The starting design is a 91-residue helical minibinder that lays its second and third helices against the target, a cupin type-2 domain-containing protein from a Bacillota bacterium.

Target: MSVKHINEMKEVVYNSNGAQAVHKKSMIGPWNGWEDYVMRFFEIEPGGYTPKHQHPWPQYMFVMEGDGLIDWGEQEEKLQFGHSIVVPDNALHQIKNVGDRPLRFICVVPPRGDL

Starting binder: GEEEIEEEAKELREEYKEFLKEYEELDERFKNSKGRARELMRQLKSYVILAGMGLDVLDKQDIEFKEYILYLIAQLLKEKREIIKEIKKEE

Modelled complex:
Amino acid sequence: MSVKHINEMKEVVYNSNGAQAVHKKSMIGPWNGWEDYVMRFFEIEPGGYTPKHQHPWPQYMFVMEGDGLIDWGEQEEKLQFGHSIVVPDNALHQIKNVGDRPLRFICVVPPRGDL
Amino acid sequence: GEEEIEEEAKELREEYKEFLKEYEELDERFKNSKGRARELMRQLKSYVILAGMGLDVLDKQDIEFKEYILYLIAQLLKEKREIIKEIKKEE
């Protein structure tokens, strides 16, 4: 058992392949006992975004801070503190930060999706 | 050890280059596809994107995290083989 602060976690920063200014920390997963999922902490800088893509695994999210959009292709939805999101298998999606503050959220995926 | 991890990285970069080449060929062949073939091509594009992202950040990581990222890339490159098989059935 352990309590760890996000400042102790290793950070990956994505700035290519359709991603811009995306910071990720993989906090909980198989390496510390959660065999079927990885819980990730994301921070997207103002003007940043994830790739717009679809994949054959779901992702589950909870927005902690900031002002964002999720782009489903044909529609967009506003993201702010308190929103939970289910991205089903193969749903086209992109997360964008459209505010002046960092967009911060938790994202849970199966281990094979933790890129 | 570290030498084995660097050799694996080299092998996966070579495999990724072959995958990207194959993806570009399939993208051209299926550029006007609809239905299941279109959905499969979108999935394959996601694997190109994700594996590329992993490789792009790889050299900034310590050895243990490099090994983790390489494992994830290898899984994507293994899984995309089945997607490619399914795409070819749609032609």

Helix 2 runs from the target's Q54 and N90, past H53 and W57, to N17, Y14 and V12. Helix 3 covers the target's W31, R112, D114 and L115. Every structure and binding outcome here is computed, and none is measured.

Each mutant is built on, and compared with, the reference: the best design so far. Its swaps carry forward only if it becomes the new reference.

## Mutant 1: helices 2 and 3

Is Q43N+S46T+G54V+Y68R a stronger predicted binder than the reference? Q43 hydrogen-bonds to the target's N90, and S46 to its H53 and Q54. G54 grazes the target's L115, while Y68 meets its W31 and D114.

Result: No, far weaker. The mutant has no reliable pose, so no new contacts can be read. Branched side chains at 46 and 54 may crowd the interface.

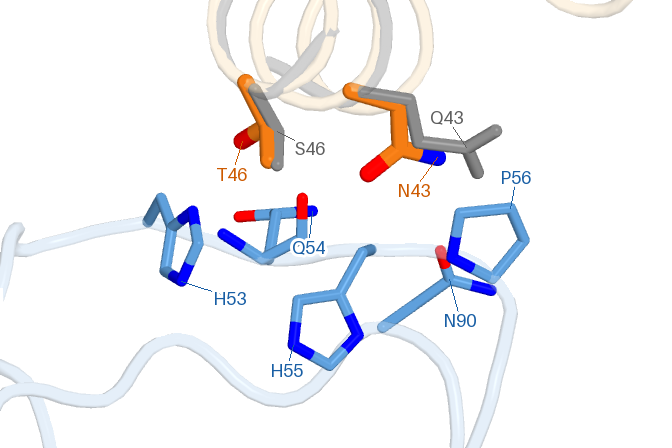
S46T and Q43N, overlaid on the earlier pose near the target's H53, Q54 and N90, with old side chains gray, new ones orange and target residues blue. Dashes in these pictures mark polar contacts in a single prediction; the text goes by what most predictions agree on, which may be fewer bonds.

## Mutant 2: along helix 2

Is predicted binding worse after R42L+Q43F+L50M+D56R? R42 and Q43 touch the target's Q54 and N90, respectively. L50 nestles against its H53, W57 and L115, and D56 hydrogen-bonds to its S16 and N17.

Result: Yes, much worse, with no dependable placement. Long, positive arginine is probably a poor substitute for aspartate as a hydrogen-bond partner here, though any of the swaps could be responsible.

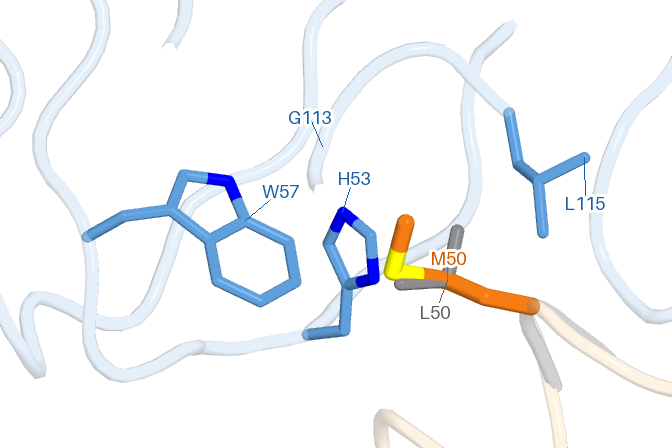
L50M beside the target's H53, W57 and L115.

## Mutant 3: helix 2 and its loop

Any predicted benefit from E39S+L50W+G52V+D62M? Besides the packing at L50, this involves E39's hydrogen bond to the target's Q54, G52's light touch on its N17 and D62's salt bridge to its K10.

Result: None. It's a large liability, and the docking is uncertain. Tryptophan and valine may add more bulk than these sites hold.

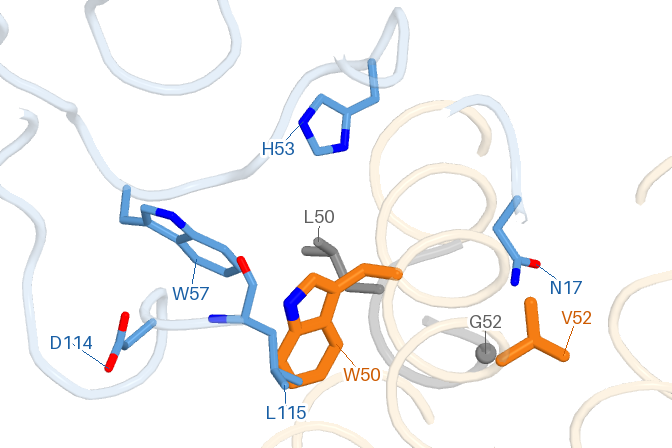
L50W and G52V, overlaid on the earlier pose near the target's N17, H53 and W57.

## Mutant 4: positions 39, 56, 68 and 72

Gain, loss or no change from E39A+D56P+Y68L+L72F? E39, D56 and Y68 all hydrogen-bond to the target, and L72 rests on its D114 and L115.

Result: A large predicted loss, without a trustworthy pose. Three hydrogen-bonding side chains go at once, and proline may also distort helix 2.

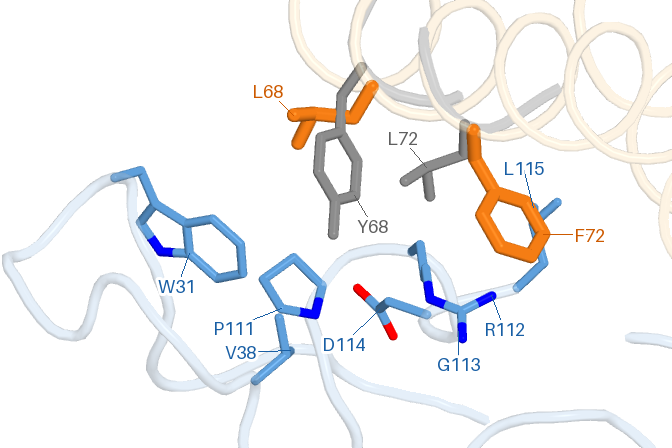
Y68L and L72F, overlaid on the earlier pose near the target's W31, D114 and L115.

## Mutant 5: polar swaps on helix 2

Does E39S+Y47R+D56S leave binding intact? Y47 lies against the target's P56 and W57, between the hydrogen bonds made by E39 and D56.

Result: No, it impairs predicted binding. Binder S39 makes no lasting contact, R47 keeps only the target's P56, and S56 bonds to the target's S16 but not N17. The serines are probably too short to replace the acids.

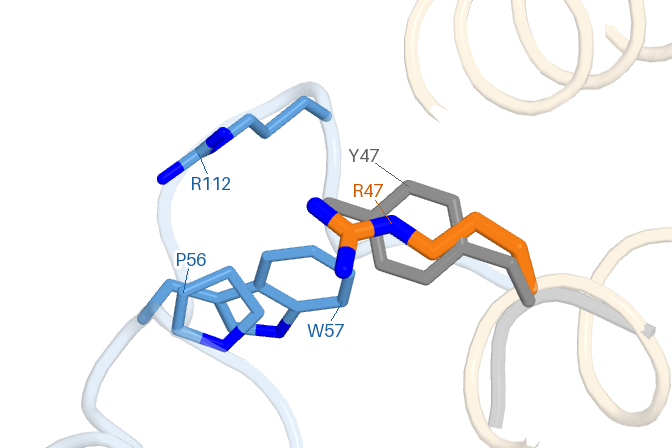
Y47R beside the target's P56, W57 and R112.

## Mutant 6: positions 60 and 73

Is K60Q+I73V expected to bind more strongly? K60 has no stable target contact, and I73 only brushes the target's L115.

Result: No, about the same, so the reference stays. Q60 hydrogen-bonds to the backbone of the target's V13, but contacts with its N90, H53 and W57 slip elsewhere, perhaps offsetting that bond.

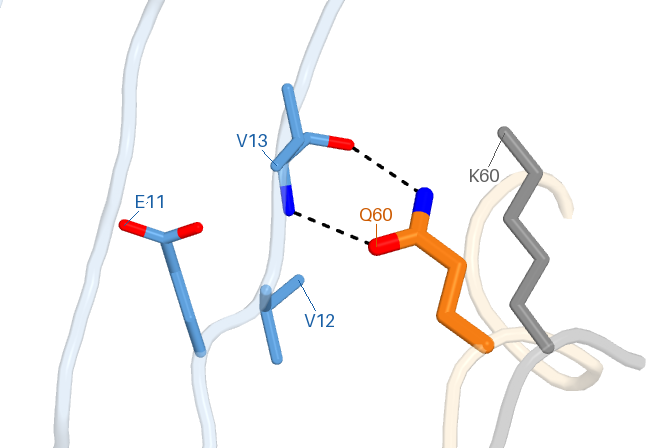
K60Q beside the target's E11, V12 and V13.

## Mutant 7: positions 39, 53 and 61

Does the binder fare worse after E39H+M53Q+Q61I? E39 bonds to the target's Q54, M53 sits among its Y14, N17 and P51, and Q61 skims its E11 and V12.

Result: Yes, predicted binding is far worse, and no convincing pose emerges. Glutamine's polar tip may be a poor match for the target's tyrosine and proline rings.

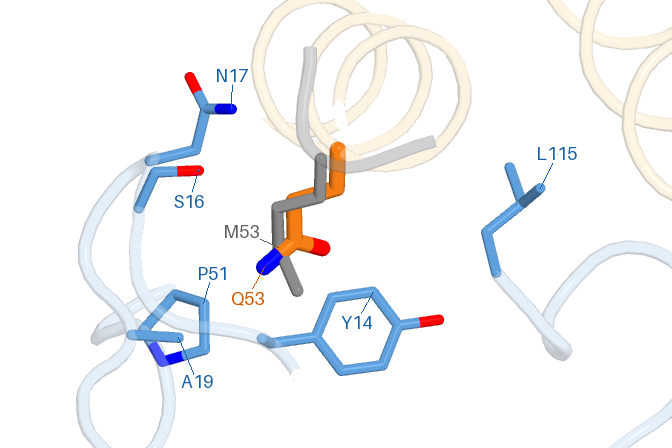
M53Q beside the target's Y14, N17 and P51.

## Mutant 8: both ends of helix 2

Any binding benefit from R42E+K60Q? R42 leans on the target's Q54, while K60 holds nothing steadily.

Result: Yes, a predicted benefit, and this becomes the reference. Q60 touches the target's V12 and bonds to the V13 backbone, a natural job for an amide beside a strand. Binder Q61 also engages the target's K10 and E11, while E42 hardly reaches the target. K60Q brought no gain alongside I73V, so its partner swap seems to matter, though the contacts don't show why.

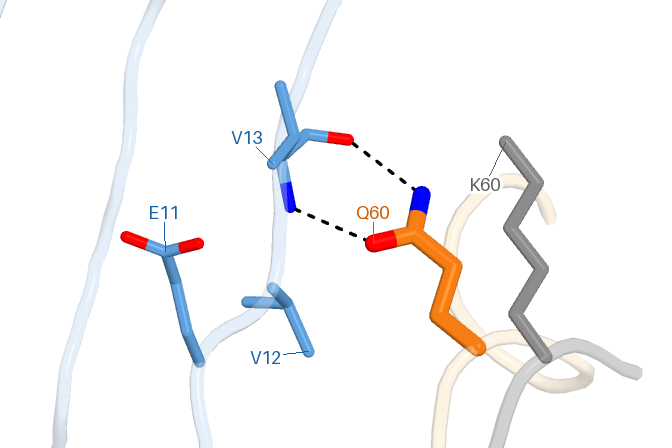
K60Q next to the target's E11, V12 and V13.

## Mutant 9: positions 43 and 50

Gain, loss or no change from Q43N+L50Y? Q43 now only grazes the target's Q54 and N90, and L50 presses on its H53 and W57.

Result: A large predicted loss. N43 bonds to the target's N90, and Y50 bonds to its H53 and reaches G113 and L115. Yet binder Q60 and Q61 lose contacts, suggesting that the larger ring shifts the helix.

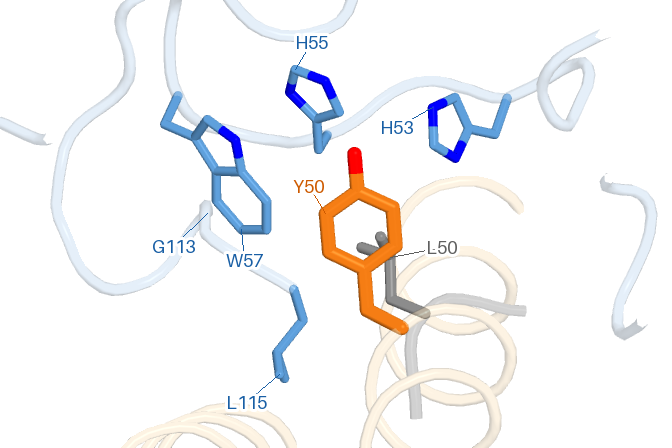
L50Y among the target's H53, W57, G113 and L115.

## Mutant 10: positions 50 and 61

Does L50V+Q61E preserve binding? L50 touches the target's H53 and W57, while Q61 meets its K10 and the E11 backbone.

Result: No, predicted binding falls sharply. V50 touches the target's W57 and L115 but misses H53, probably for lack of reach. E61 loses the backbone bond, and binder D62 and Y68 also give up contacts.

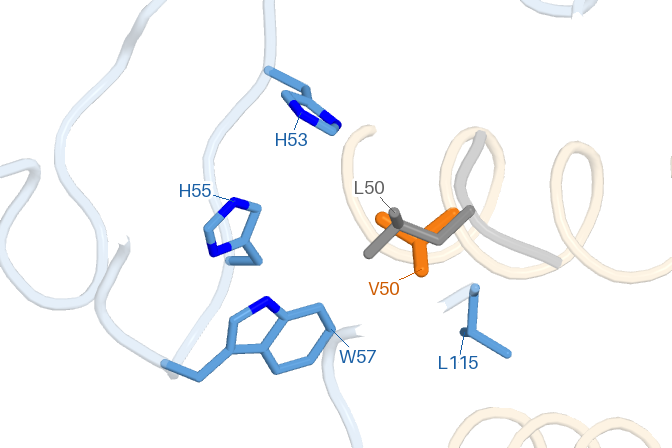
L50V among the target's H53, W57 and L115.

## Mutant 11: mostly helix 3

Is V57A+F65R+I69M+L72N a stronger binder? V57 covers the target's V12 and Y14, and F65 its V12. I69 and L72 both touch the target's L115, with L72 also on D114.

Result: Yes, it is predicted to be stronger and becomes the reference. R65 lies against the target's W31 and forms a salt bridge with D114, while N72 bonds to its P111 backbone and touches R112. A57 and M69 retain their predecessors' partners. Polar groups plausibly suit this charged patch, but no swap can be credited alone.

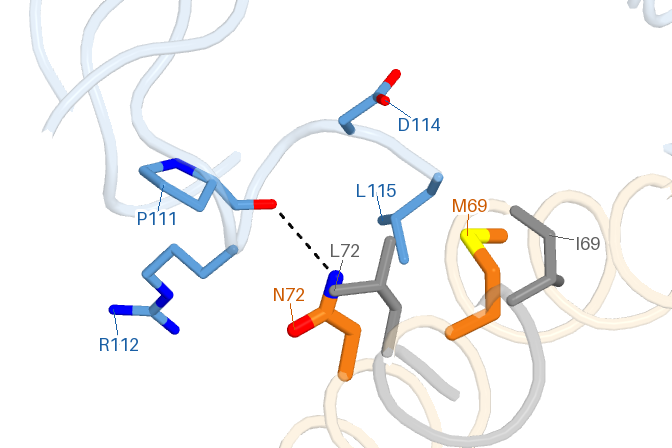
L72N and I69M near the target's P111, R112 and L115.

## Mutant 12: positions 46, 52, 53 and 62

Is binding worse after S46T+G52M+M53L+D62E? S46 bonds to the target's Q54 backbone, and G52's backbone to its N17. M53 spans the target's Y14 and P51, and D62 grazes its K10.

Result: Yes, far worse in the prediction. T46 keeps its bond and E62 touches the target's K10. However, M52 trades a hydrogen bond for packing, L53 loses the target's P51, and D56 lets go of its S16. This stretch seems to need a close fit.

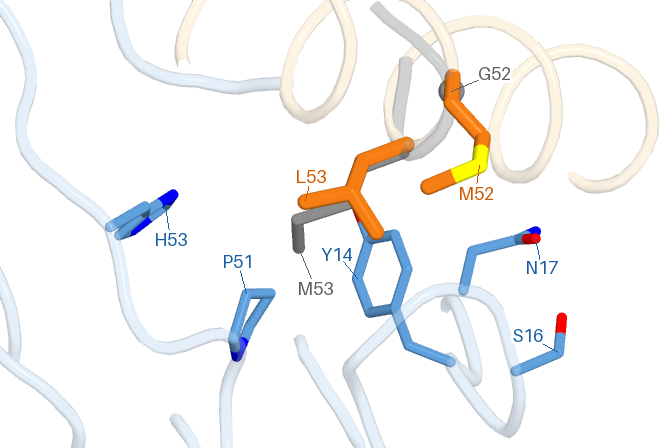
M53L and G52M near the target's Y14, N17 and P51.

## Mutant 13: helices 1 and 2

Any benefit from Y16F+S46A+Y47R+I49M? Binder Y16 brushes the target's N17, S46 bonds to its Q54 backbone, and Y47 and I49 rest on its P56 and P51, respectively.

Result: None. It's a large predicted liability. R47 keeps its partner, but F16 has none and M49 makes only glancing contacts. A46 lacks the hydroxyl for the backbone bond, a likely part of the cost.

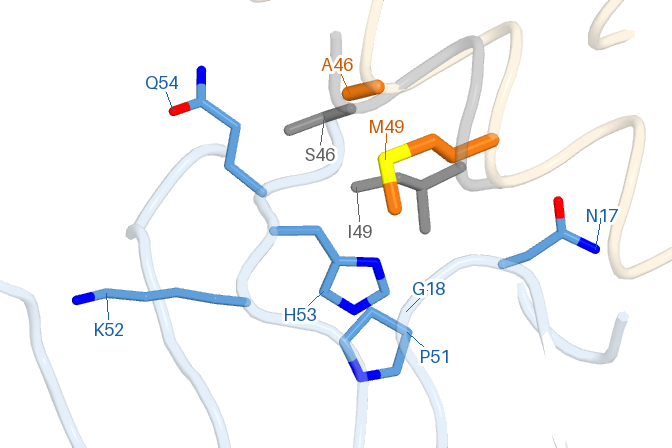
I49M and S46A near the target's P51, H53 and Q54.

## Mutant 14: positions 49 and 54

Gain, loss or no change from I49F+G54N? I49 sits on the target's P51, and G54 just reaches its L115.

Result: A predicted loss. F49 adds contact with the target's N17, and N54 bonds to its Y14 and presses on L115. Binder L50 and M69 both lose L115, so the added bulk may displace better nonpolar packing.

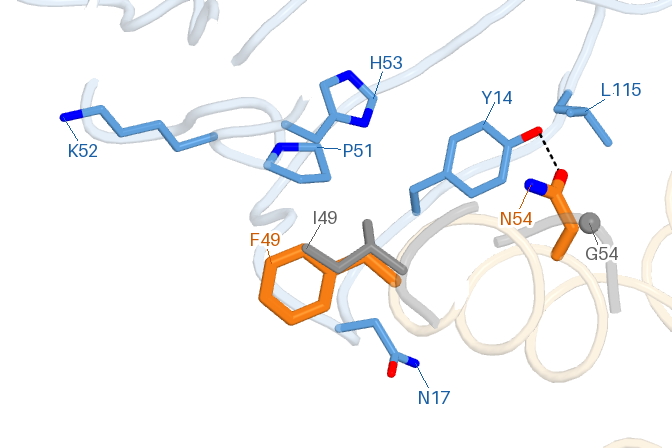
I49F and G54N near the target's Y14, N17, P51 and L115.

## Mutant 15: positions 61, 68 and 91

Does Q61M+Y68M+E91Q leave binding intact? Q61 now skims the target's V12, Y68 touches its P111 and bonds to that backbone, and E91 has no regular partner.

Result: Yes, and predicted binding improves, making this the reference. M68 settles on the target's P30 and W31, rings that should suit a flexible, nonpolar chain. M61 and Q91 gain no contacts, which points toward Y68M without isolating it.

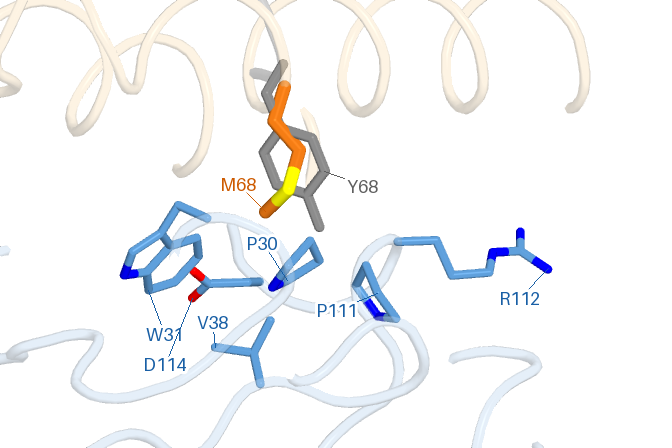
Y68M near the target's P30, W31 and P111.

## Mutant 16: positions 16 and 65

Is Y16T+R65I a stronger binder? Binder Y16 grazes the target's N17, and R65 lies against its W31.

Result: No, it is predicted to be weaker. T16 has no steady partner, I65 still touches the target's W31, and binder M61 and M68 gain contacts. The contacts don't explain the drop, though arginine's charge may favor the tryptophan ring.

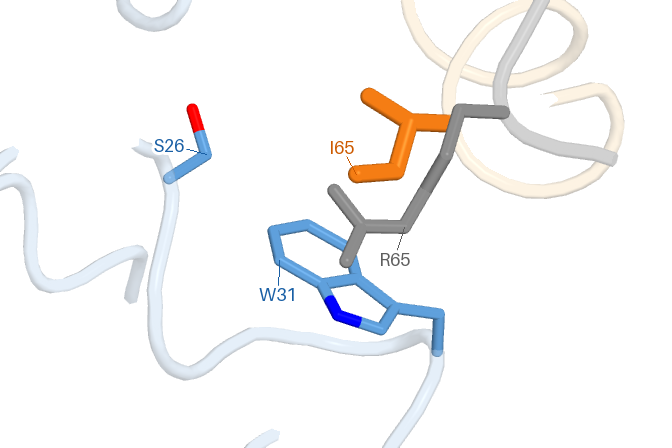
R65I beside the target's S26 and W31.

## Mutant 17: positions 50 and 52

Is binding worse after L50I+G52N? L50 fits against the target's H53, W57 and L115, and G52's backbone bonds to its N17.

Result: Yes, predicted binding is worse. I50 keeps those partners and adds the target's H55, and N52 bonds to its N17. But binder A57 loses the target's V12 and M68 loses its P30, hinting that local gains unsettle the wider fit.

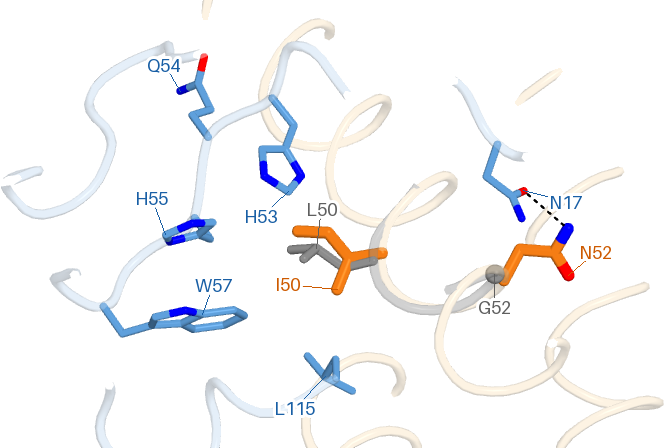
L50I and G52N near the target's N17, H53, W57 and L115.

## What this target wants

The best design is mutant 15, which carries R42E+V57A+K60Q+Q61M+F65R+Y68M+I69M+L72N+E91Q. It has a confidently modelled interface and is predicted to bind far better than the start.

Final binder: GEEEIEEEAKELREEYKEFLKEYEELDERFKNSKGRARELMEQLKSYVILAGMGLDALDQMDIERKEMMLYNIAQLLKEKREIIKEIKKEQ

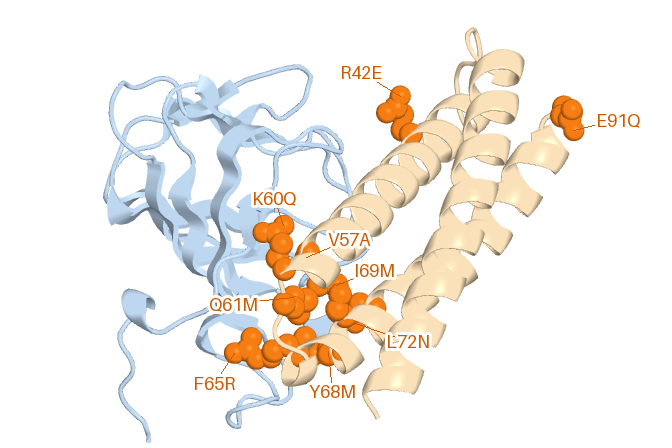
The final complex, with the target pale blue, the binder pale orange and side chains that differ from the start as orange spheres.

Because the swaps came in groups, these preferences are inferences. On helix 2, the predictions favor a nonpolar center: L50 against the target's H53, W57 and L115, M53 across its Y14 and P51, and Y47 and I49 on its prolines. Around that center they favor small residues at 52, 54 and 57, plus well-placed hydrogen bonds from S46 to the target's Q54 backbone, D56 to its S16 and N17, and Q60 to its V13 backbone.

On helix 3, they favor R65 and M68 against the target's W31, nonpolar M69 and L76 on its L115, an amide at 72 for the P111 and D114 backbone, and acidic E79 opposite R112.

They disfavor enlarging binder G52 or G54 and replacing S46, M53 or D56. Every mutant that replaces L50 also fares worse, even when the new side chain touches more of the target.